# Nanobody substitutions against an RrF2 family regulator

The target is an RrF2 family transcriptional regulator from an uncultured Secundilactobacillus species.

Target sequence: MLFINATNIGLHVMTYFVQQHQQSNVTIQTLASRFQVSPTYLAKILARLVKADLIVSVTGVNGGYRLSQAAETLTFTQVITALEGQPTFQDTLDDATSYCTIADTVLQAEAQMWQALSKKRLIDLNTI

Starting nanobody, numbered sequentially: EVQLVESGGGLVQAGGSLRLSCVASGIKRKPFLMAWYRQPPGNERDWVATIVLRSTDYADSVKGRFTVSRDNAKNTLYLQMNSLEPEDTATYYCWDELNRIWGQGTLVTVSS

This is the structural model for those sequences.
């Protein structure tokens, strides 16, 4: 896995919301049971997704979580960056010439990954 | 509150060139993945070019004619458009992937 475990769980949660036909609120208990994750750990993941405005938390007897964005607009890049944090160019070693060359090699590969993921919508997972 | 403002559009003869600018304001962190889209009259918004880190990618219809670049010190994204054709007529939009925000657009009209 290229990313942390929370990112994998977040991608599965967001894909579940995107594939849902009805826009009903889904409780944390339902999500925790479906993905076999403790509700406490899942709550942390959901909070990051709420902070990134990908889902909304709704209080009350019919509360829970639902998408805050149109399902067809959500990309892998948006979900991954919400859980991994905003990518920051790694300039902490930029004073060393050899480190700059190494960093450029890694960043070129990373950039190609982000370009590909930004073209992948979660809703497209059901095609071919 | 991030805002994107495009400029540089206008009327140009076929074969001509234009340079579009997109200035970001309200930035708390540097833009990550930025893109240009265009919407021809009466049509849907089409992807044109993407820049992320130091890598660029282009739609086949503009490869070799358009160049996307950015100046992080000025928080400005550029699109250099060369060898313009009438089918390039569109409103051009700047897009910020992480903030999910569009600019207001700048109109480019290419006359034959």
């Amino acid at each position: 896995m290229l990313f942390i475990n929370a990112t994998n769980i977040g991608l599965h949660v967001m894909t579940y919301f995107v594939q849902q036909h009805q826009q009903s609120n889904v409780t944390i208990q339902t999500l925790a049971s479906r993905f076999q994750v403790s509700p406490t750990y899942l709550a942390k993941i959901l909070a990051r997704l709420v902070k990134a405005d990908l889902i909304v938390s709704v209080t009350g007897v019919n509360g829970g979580y639902r998408l805050s964005q149109a399902a067809e607009t959500l990309t892998f890049t948006q979900v991954i960056t919400a859980l991994e944090g905003q990518p920051t160019f790694q300039d902490t070693l930029d004073d060393a010439t050899s480190y700059c060359t190494i960093a450029d090699t890694v960043l070129q590969a990373e950039a190609q990954m982000w370009q590909a993921l930004s073209k992948k919508r979660l809703i497209d997972l059901n095609t071919i | 509150e991030v805002q994107l403002v495009e400029s540089g559009g206008g009327l140009v003869q076929a074969g001509g060139s234009l340079r579009l600018s997109c200035v970001a304001s309200g930035i708390k962190r540097k833009p990550f993945l930025m893109a240009w889209y265009r919407q021809p009259p009466g049509n849907e918004r089409d992807w044109v070019a993407t820049i992320v880190l130091r890598s660029t990618d282009y739609a086949d219809s503009v490869k070799g004619r358009f160049t996307v670049s950015r100046d992080n010190a000025k928080n400005t994204l550029y699109l250099q458009m060369n060898s313009l054709e009438p089918e390039d007529t569109a409103t051009y939009y700047c897009w910020d992937e992480l903030n999910r925000i569009w600019g207001q657009g700048t109109l480019v009209t290419v006359s034959s």

All structures and effects on binding here are computed predictions, with nothing measured in the laboratory.

## Trial 1

Problem: The starting nanobody is the first reference. Its Phe32 rests on target Pro87 and Trp114, Asp57 forms a salt bridge with target Lys119, and Leu98 meets target Thr81 and Gln86. What does F32I/D57Y/L98Q do?

Solution: Computed binding goes down sharply, and the variant has no reliable pose. Losing a charge pair along with nonpolar packing may be responsible.

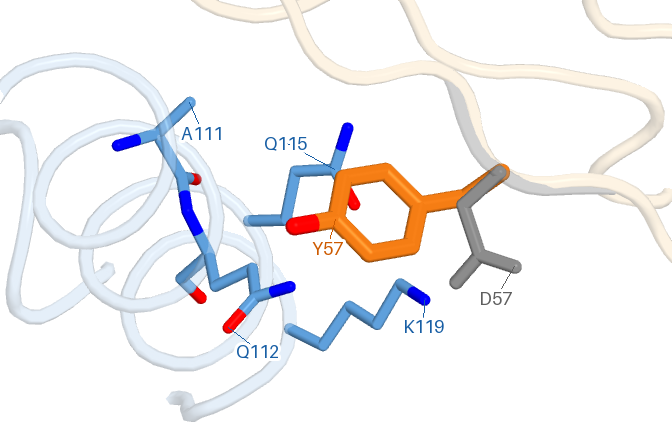
D57Y overlaid on the reference pose, with the old side chain gray, the new one orange, and target residues including Gln115 and Lys119 blue. Dashes in these pictures mark polar contacts in a single prediction; the text counts only contacts that most of the models share.

## Trial 2

Problem: Binder Phe32 touches target Pro87 and Trp114, while binder Arg100 lies against target Gln69 and Gln78. How does F32Y/R100N fare?

Solution: The pair is predicted to impair binding. The nanobody shifts, with Tyr32 against target Phe89 and Asn100 hydrogen-bonded to target Gln69. These contacts apparently do not repay the lost packing.

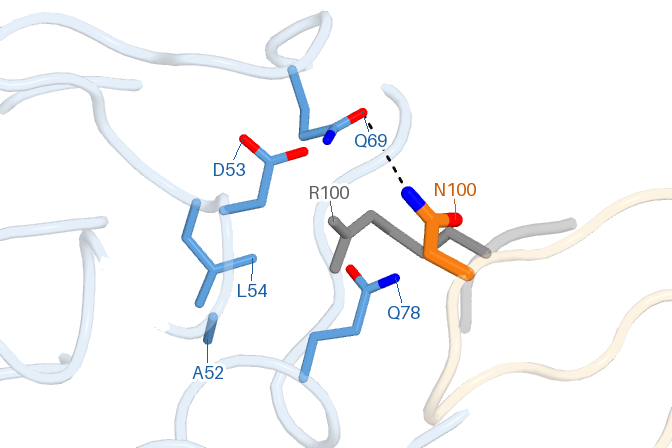
R100N beside target Leu54, Gln69 and Gln78.

## Trial 3

Problem: In the binder's CDR1 loop, Phe32 meets target Pro87 and Trp114, and Leu33 meets target Ser118. What follows from F32H/L33P?

Solution: The variant is predicted to bind far more weakly, and its placement is uncertain. Proline restricts the backbone and may distort the loop, though its effect cannot be separated from histidine's.

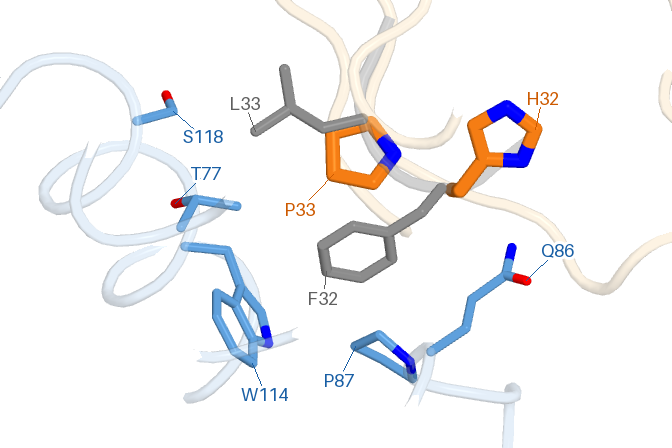
F32H/L33P overlaid on the reference pose, near target Pro87, Trp114 and Ser118.

## Trial 4

Problem: Binder Arg29 hydrogen-bonds to target Gln86, Phe32 contacts target Pro87 and Trp114, and Val52 sits against target Ala111 and Gln115. What is the effect of R29A/F32L/V52I?

Solution: These substitutions are predicted to diminish binding greatly. No dependable pose emerges, but the missing hydrogen bond, the missing ring or extra bulk against the target helix could each contribute.

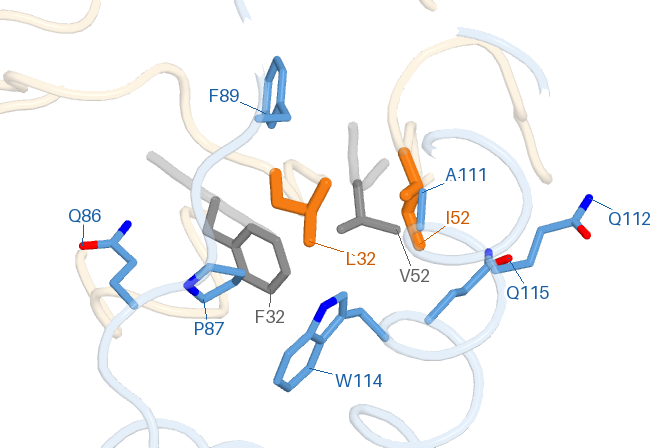
F32L/V52I with target Pro87, Ala111, Trp114 and Gln115.

## Trial 5

Problem: Binder Thr56 grazes target Gln115, Asp57 pairs with target Lys119, and Leu98 leans on target Thr81 and Gln86. What happens with T56Q/D57S/L98A?

Solution: Computed binding goes down. Gln56 stays peripheral, Ser57 hydrogen-bonds to target Gln115, and Ala98 hardly reaches target Gln86. Binder Glu97 also loses its hydrogen bond to target Thr75. The lost salt bridge and thinner CDR3 contacts probably outweigh the gains.

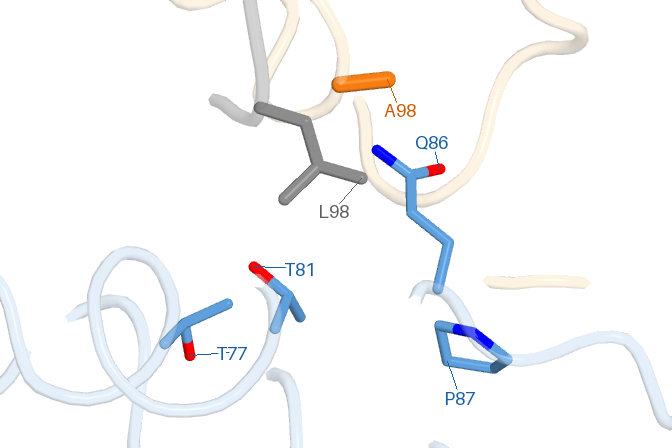
L98A near target Thr81 and Gln86.

## Trial 6

Problem: Binder Leu53 lies on target Glu110 and Ala111, and Arg100 on target Gln69 and Gln78. How does L53I/R100D compare?

Solution: It is predicted to bind more weakly, with no trustworthy pose. One possibility is that aspartate, short and oppositely charged, cannot replace arginine along the target's glutamines.

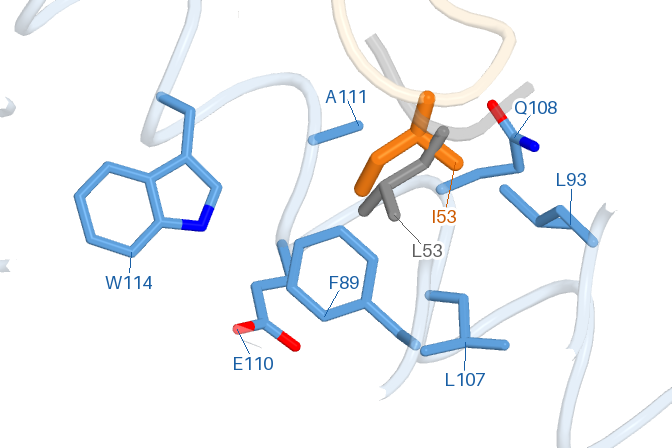
L53I among target Leu107, Glu110 and Ala111.

## Trial 7

Problem: Leu98, in the binder's CDR3, contacts target Thr81 and Gln86. What does L98V do alone?

Solution: It is predicted to improve binding, and this variant becomes the reference. Val98 keeps the contact with target Thr81, while binder Thr50 settles against target Gln115. A more compact nonpolar side chain may let the nanobody seat better.

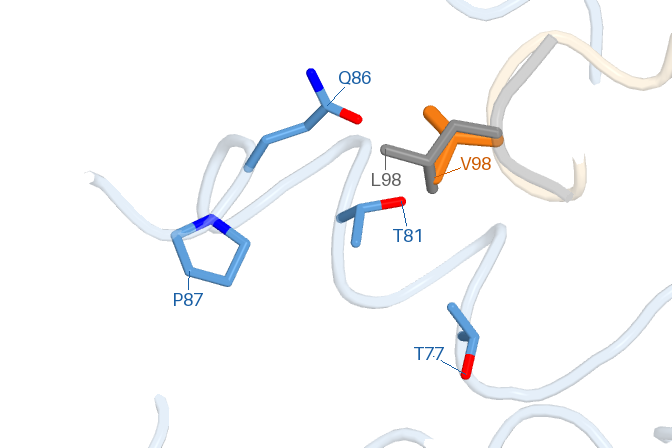
L98V beside target Thr77, Thr81 and Gln86.

## Trial 8

Problem: Binder Val98 now rests on target Thr81. What comes of V98S?

Solution: Serine is predicted to diminish binding, so valine stays. Ser98 hydrogen-bonds to target Gln86 but leaves Thr81. Despite some new contacts elsewhere, binder Leu53 comes off target Glu110 and Ala111, and binder Glu97 loses a hydrogen bond to target Gln78. Nonpolar packing seems worth more here than a polar bond.

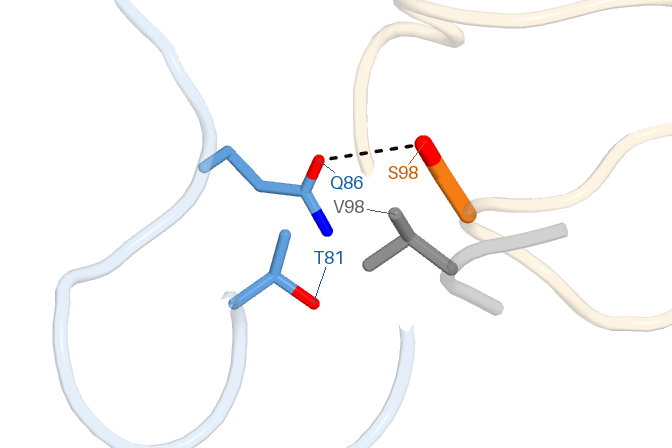
V98S with target Thr81 and Gln86.

## Trial 9

Problem: Binder Leu53 touches target Glu110 and Ala111, and Arg100 now hydrogen-bonds to target Gln69, Thr73 and Gln78. How does L53V/R100Q fare?

Solution: Computed binding goes down steeply, and the complex cannot be placed confidently. Glutamine probably lacks the reach and donor groups to sustain arginine's network, although the shorter valine may also cost packing.

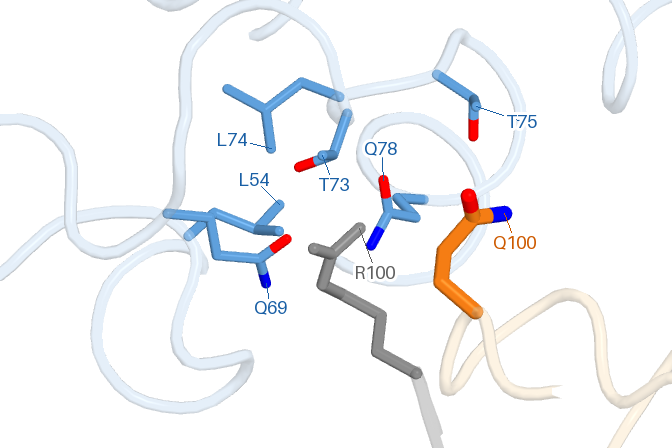
R100Q near target Gln69, Thr73 and Gln78.

## Trial 10

Problem: Arg54, in the binder's CDR2, only brushes target Asp104 and Leu107 in this reference. What does R54H do?

Solution: Computed binding is essentially unchanged, and the reference keeps arginine. His54 lies against target Leu107, plausibly trading one marginal interaction for another.

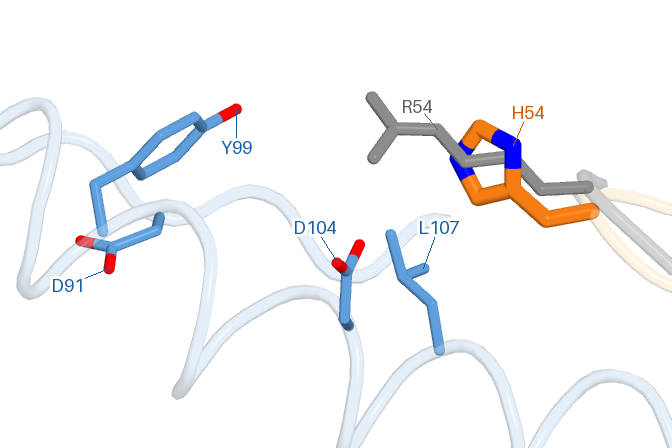
R54H beside target Asp104 and Leu107.

## Trial 11

Problem: Binder Phe32 now contacts target Gln86 and Trp114, Leu33 touches target Ser118, and Asn99 has no consistent partner. What is the effect of F32Q/L33I/N99R?

Solution: The set is predicted to boost binding, and all three substitutions enter the reference. Gln32 meets target Phe89, Ile33 covers target Pro87 and Trp114, and Arg99 skims target Gln86. Binder Val52 also reaches target Phe89, while binder Leu53 leaves target Glu110 and Ala111. Isoleucine may take over the nonpolar role of the old ring, though no substitution can be credited alone.

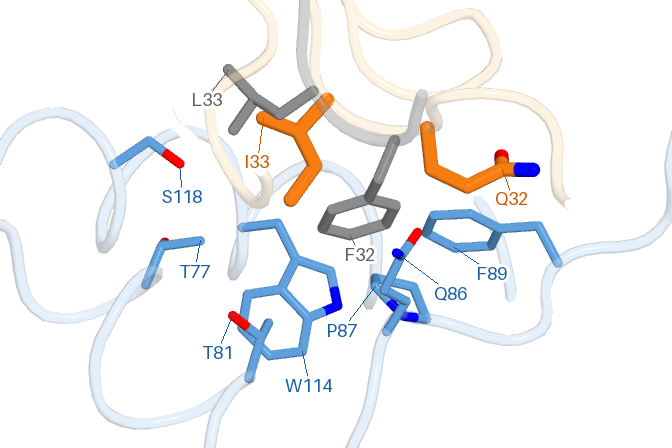
F32Q/L33I among target Pro87, Phe89 and Trp114.

## Trial 12

Problem: Binder Thr50 makes a backbone hydrogen bond with target Gln115, Arg54 rests on target Gln108, and Asp57 pairs with target Lys119. What happens with T50S/R54Q/D57Q?

Solution: The combination is predicted to impair binding severely, leaving no reliable pose. Removing the charge opposite target Lys119 is a plausible cause, since the other variants lacking Asp57 also fall behind.

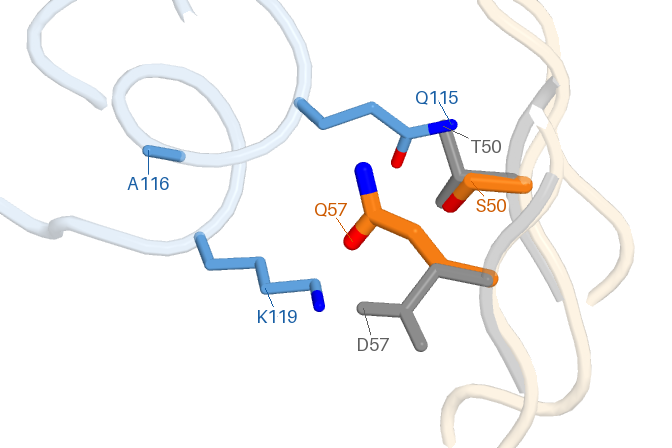
T50S/D57Q overlaid on the reference pose, near target Gln115 and Lys119.

## Trial 13

Problem: Binder Ile33 covers target Pro87 and Trp114, Val52 nestles among target Phe89, Ala111, Trp114 and Gln115, and Ser55 hydrogen-bonds to that glutamine. How does I33V/V52A/S55D compare?

Solution: This variant is predicted to bind much more weakly, and its geometry is uncertain. Trimming two nonpolar side chains could leave gaps around target Trp114, while aspartate may bring an unpaired charge into the interface.

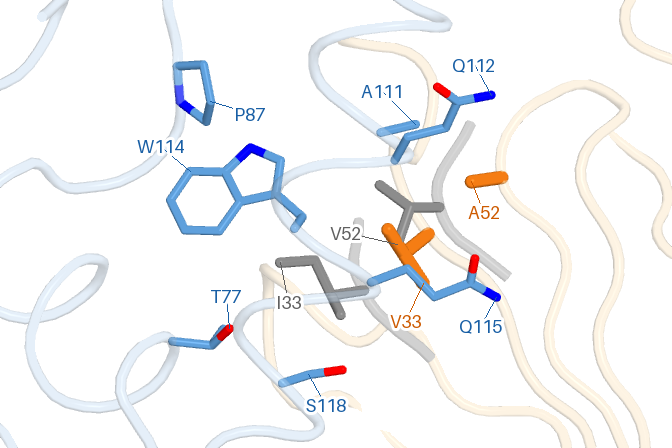
I33V/V52A with target Pro87, Ala111 and Trp114.

## Trial 14

Problem: Binder Leu53 lies against target Phe89 and Leu107, Arg54 against target Gln108, and Ser55 against target Ala111 and Gln115. What follows from L53Q/R54Y/S55T?

Solution: Computed binding goes down by a wide margin. Without a credible pose the cause stays open, but reduced nonpolar packing or crowding along the target helix could contribute.

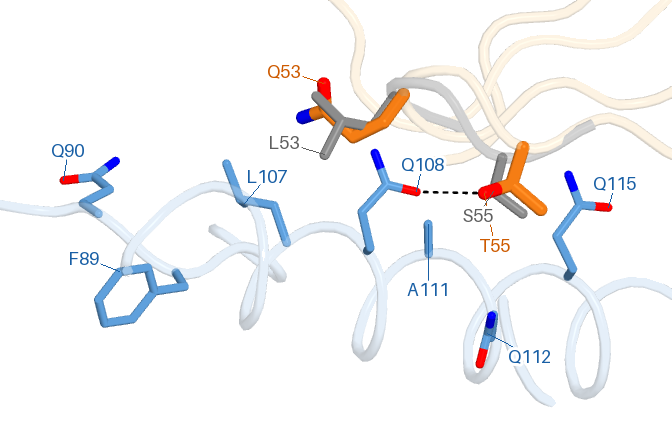
L53Q/S55T near target Phe89, Leu107, Ala111 and Gln115.

## Trial 15

Problem: Binder Arg54 contacts target Gln108, while Ser55 touches target Ala111 and hydrogen-bonds to target Gln115. What does R54N/S55N do?

Solution: It is predicted to diminish binding strongly. Asn54 has no lasting contact, whereas Asn55 keeps serine's partners. These modest contact changes do not explain so large a drop.

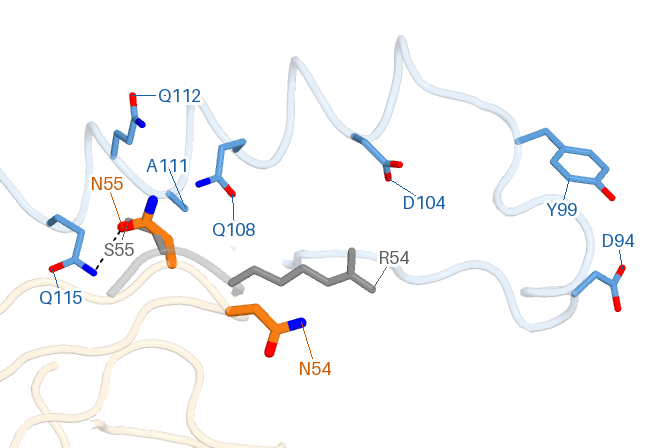
R54N/S55N beside target Asp104, Gln108, Ala111 and Gln115.

## Trial 16

Problem: Binder Val52 fits among target Phe89, Ala111, Trp114 and Gln115, and Leu53 meets target Phe89 and Leu107. How does V52I/L53H fare?

Solution: The nanobody is predicted to bind far more weakly and has no well-defined pose. Isoleucine may overfill valine's site, consistent with trial 4, but histidine could also be responsible.

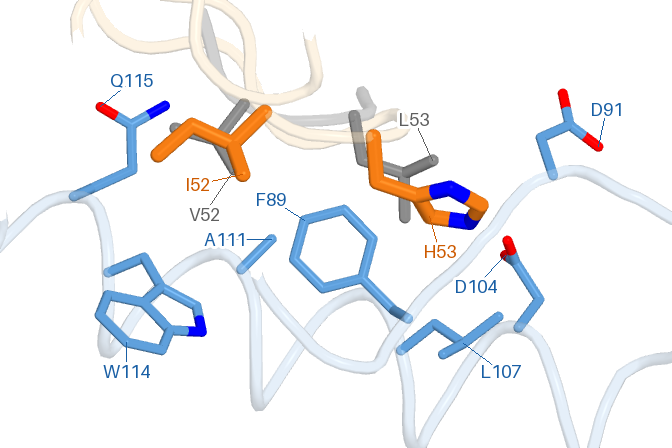
V52I/L53H among target Phe89, Leu107, Ala111 and Trp114.

## Trial 17

Problem: Binder Thr50 lies against target Gln115 and makes a backbone hydrogen bond with it, while Leu53 touches target Phe89 and Leu107. What comes of T50S/L53R?

Solution: The variant is predicted to bind more tightly and becomes the reference. Ser50 retains the backbone bond. Arg53 keeps leucine's partners and adds a salt bridge to target Asp104. Its long chain probably preserves packing while delivering a complementary charge, although serine's share is not isolated.

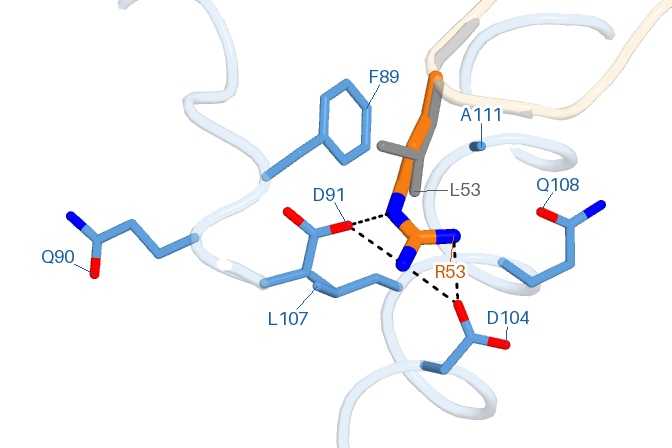
L53R with target Phe89, Asp104 and Leu107.

## What this target wants from a binder

The best design carries F32Q/L33I/T50S/L53R/L98V/N99R. It is predicted to bind far more tightly than the starting nanobody, with a confidently modelled interface.

Final sequence: EVQLVESGGGLVQAGGSLRLSCVASGIKRKPQIMAWYRQPPGNERDWVASIVRRSTDYADSVKGRFTVSRDNAKNTLYLQMNSLEPEDTATYYCWDEVRRIWGQGTLVTVSS

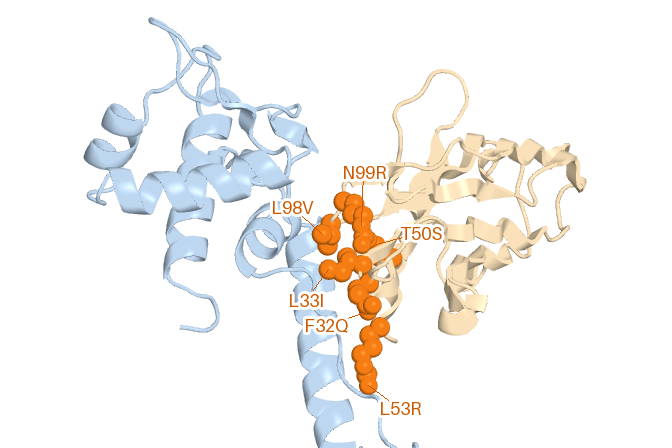
The final complex, with the target pale blue, the binder pale orange and the substituted side chains as orange spheres.

The predictions favor closely fitted nonpolar side chains at the center: binder Ile33 on target Pro87 and Trp114, and binder Val52 among target Phe89, Ala111 and Trp114, with binder Gln32 alongside. Binder position 98, facing target Thr81, offers the cleanest evidence, as single substitutions place valine above both leucine and serine.

Around this center, the favored design matches charges and hydrogen bonds. Binder Arg53 and Arg54 pair with target Asp104, and binder Asp57 with target Lys119, although position 54 tolerates histidine in an earlier reference. The binder's small Ser50 and Ser55 hydrogen-bond to target Gln115, its Glu97 to target Thr75 and Gln78, and its long Arg100 to target Gln69, Thr73 and Gln78.

The predictions disfavor binders that replace Asp57, Arg100 or Ser55, resize Val52, or put proline at position 33. These cautions remain inferences, because each comes from variants carrying several substitutions at once.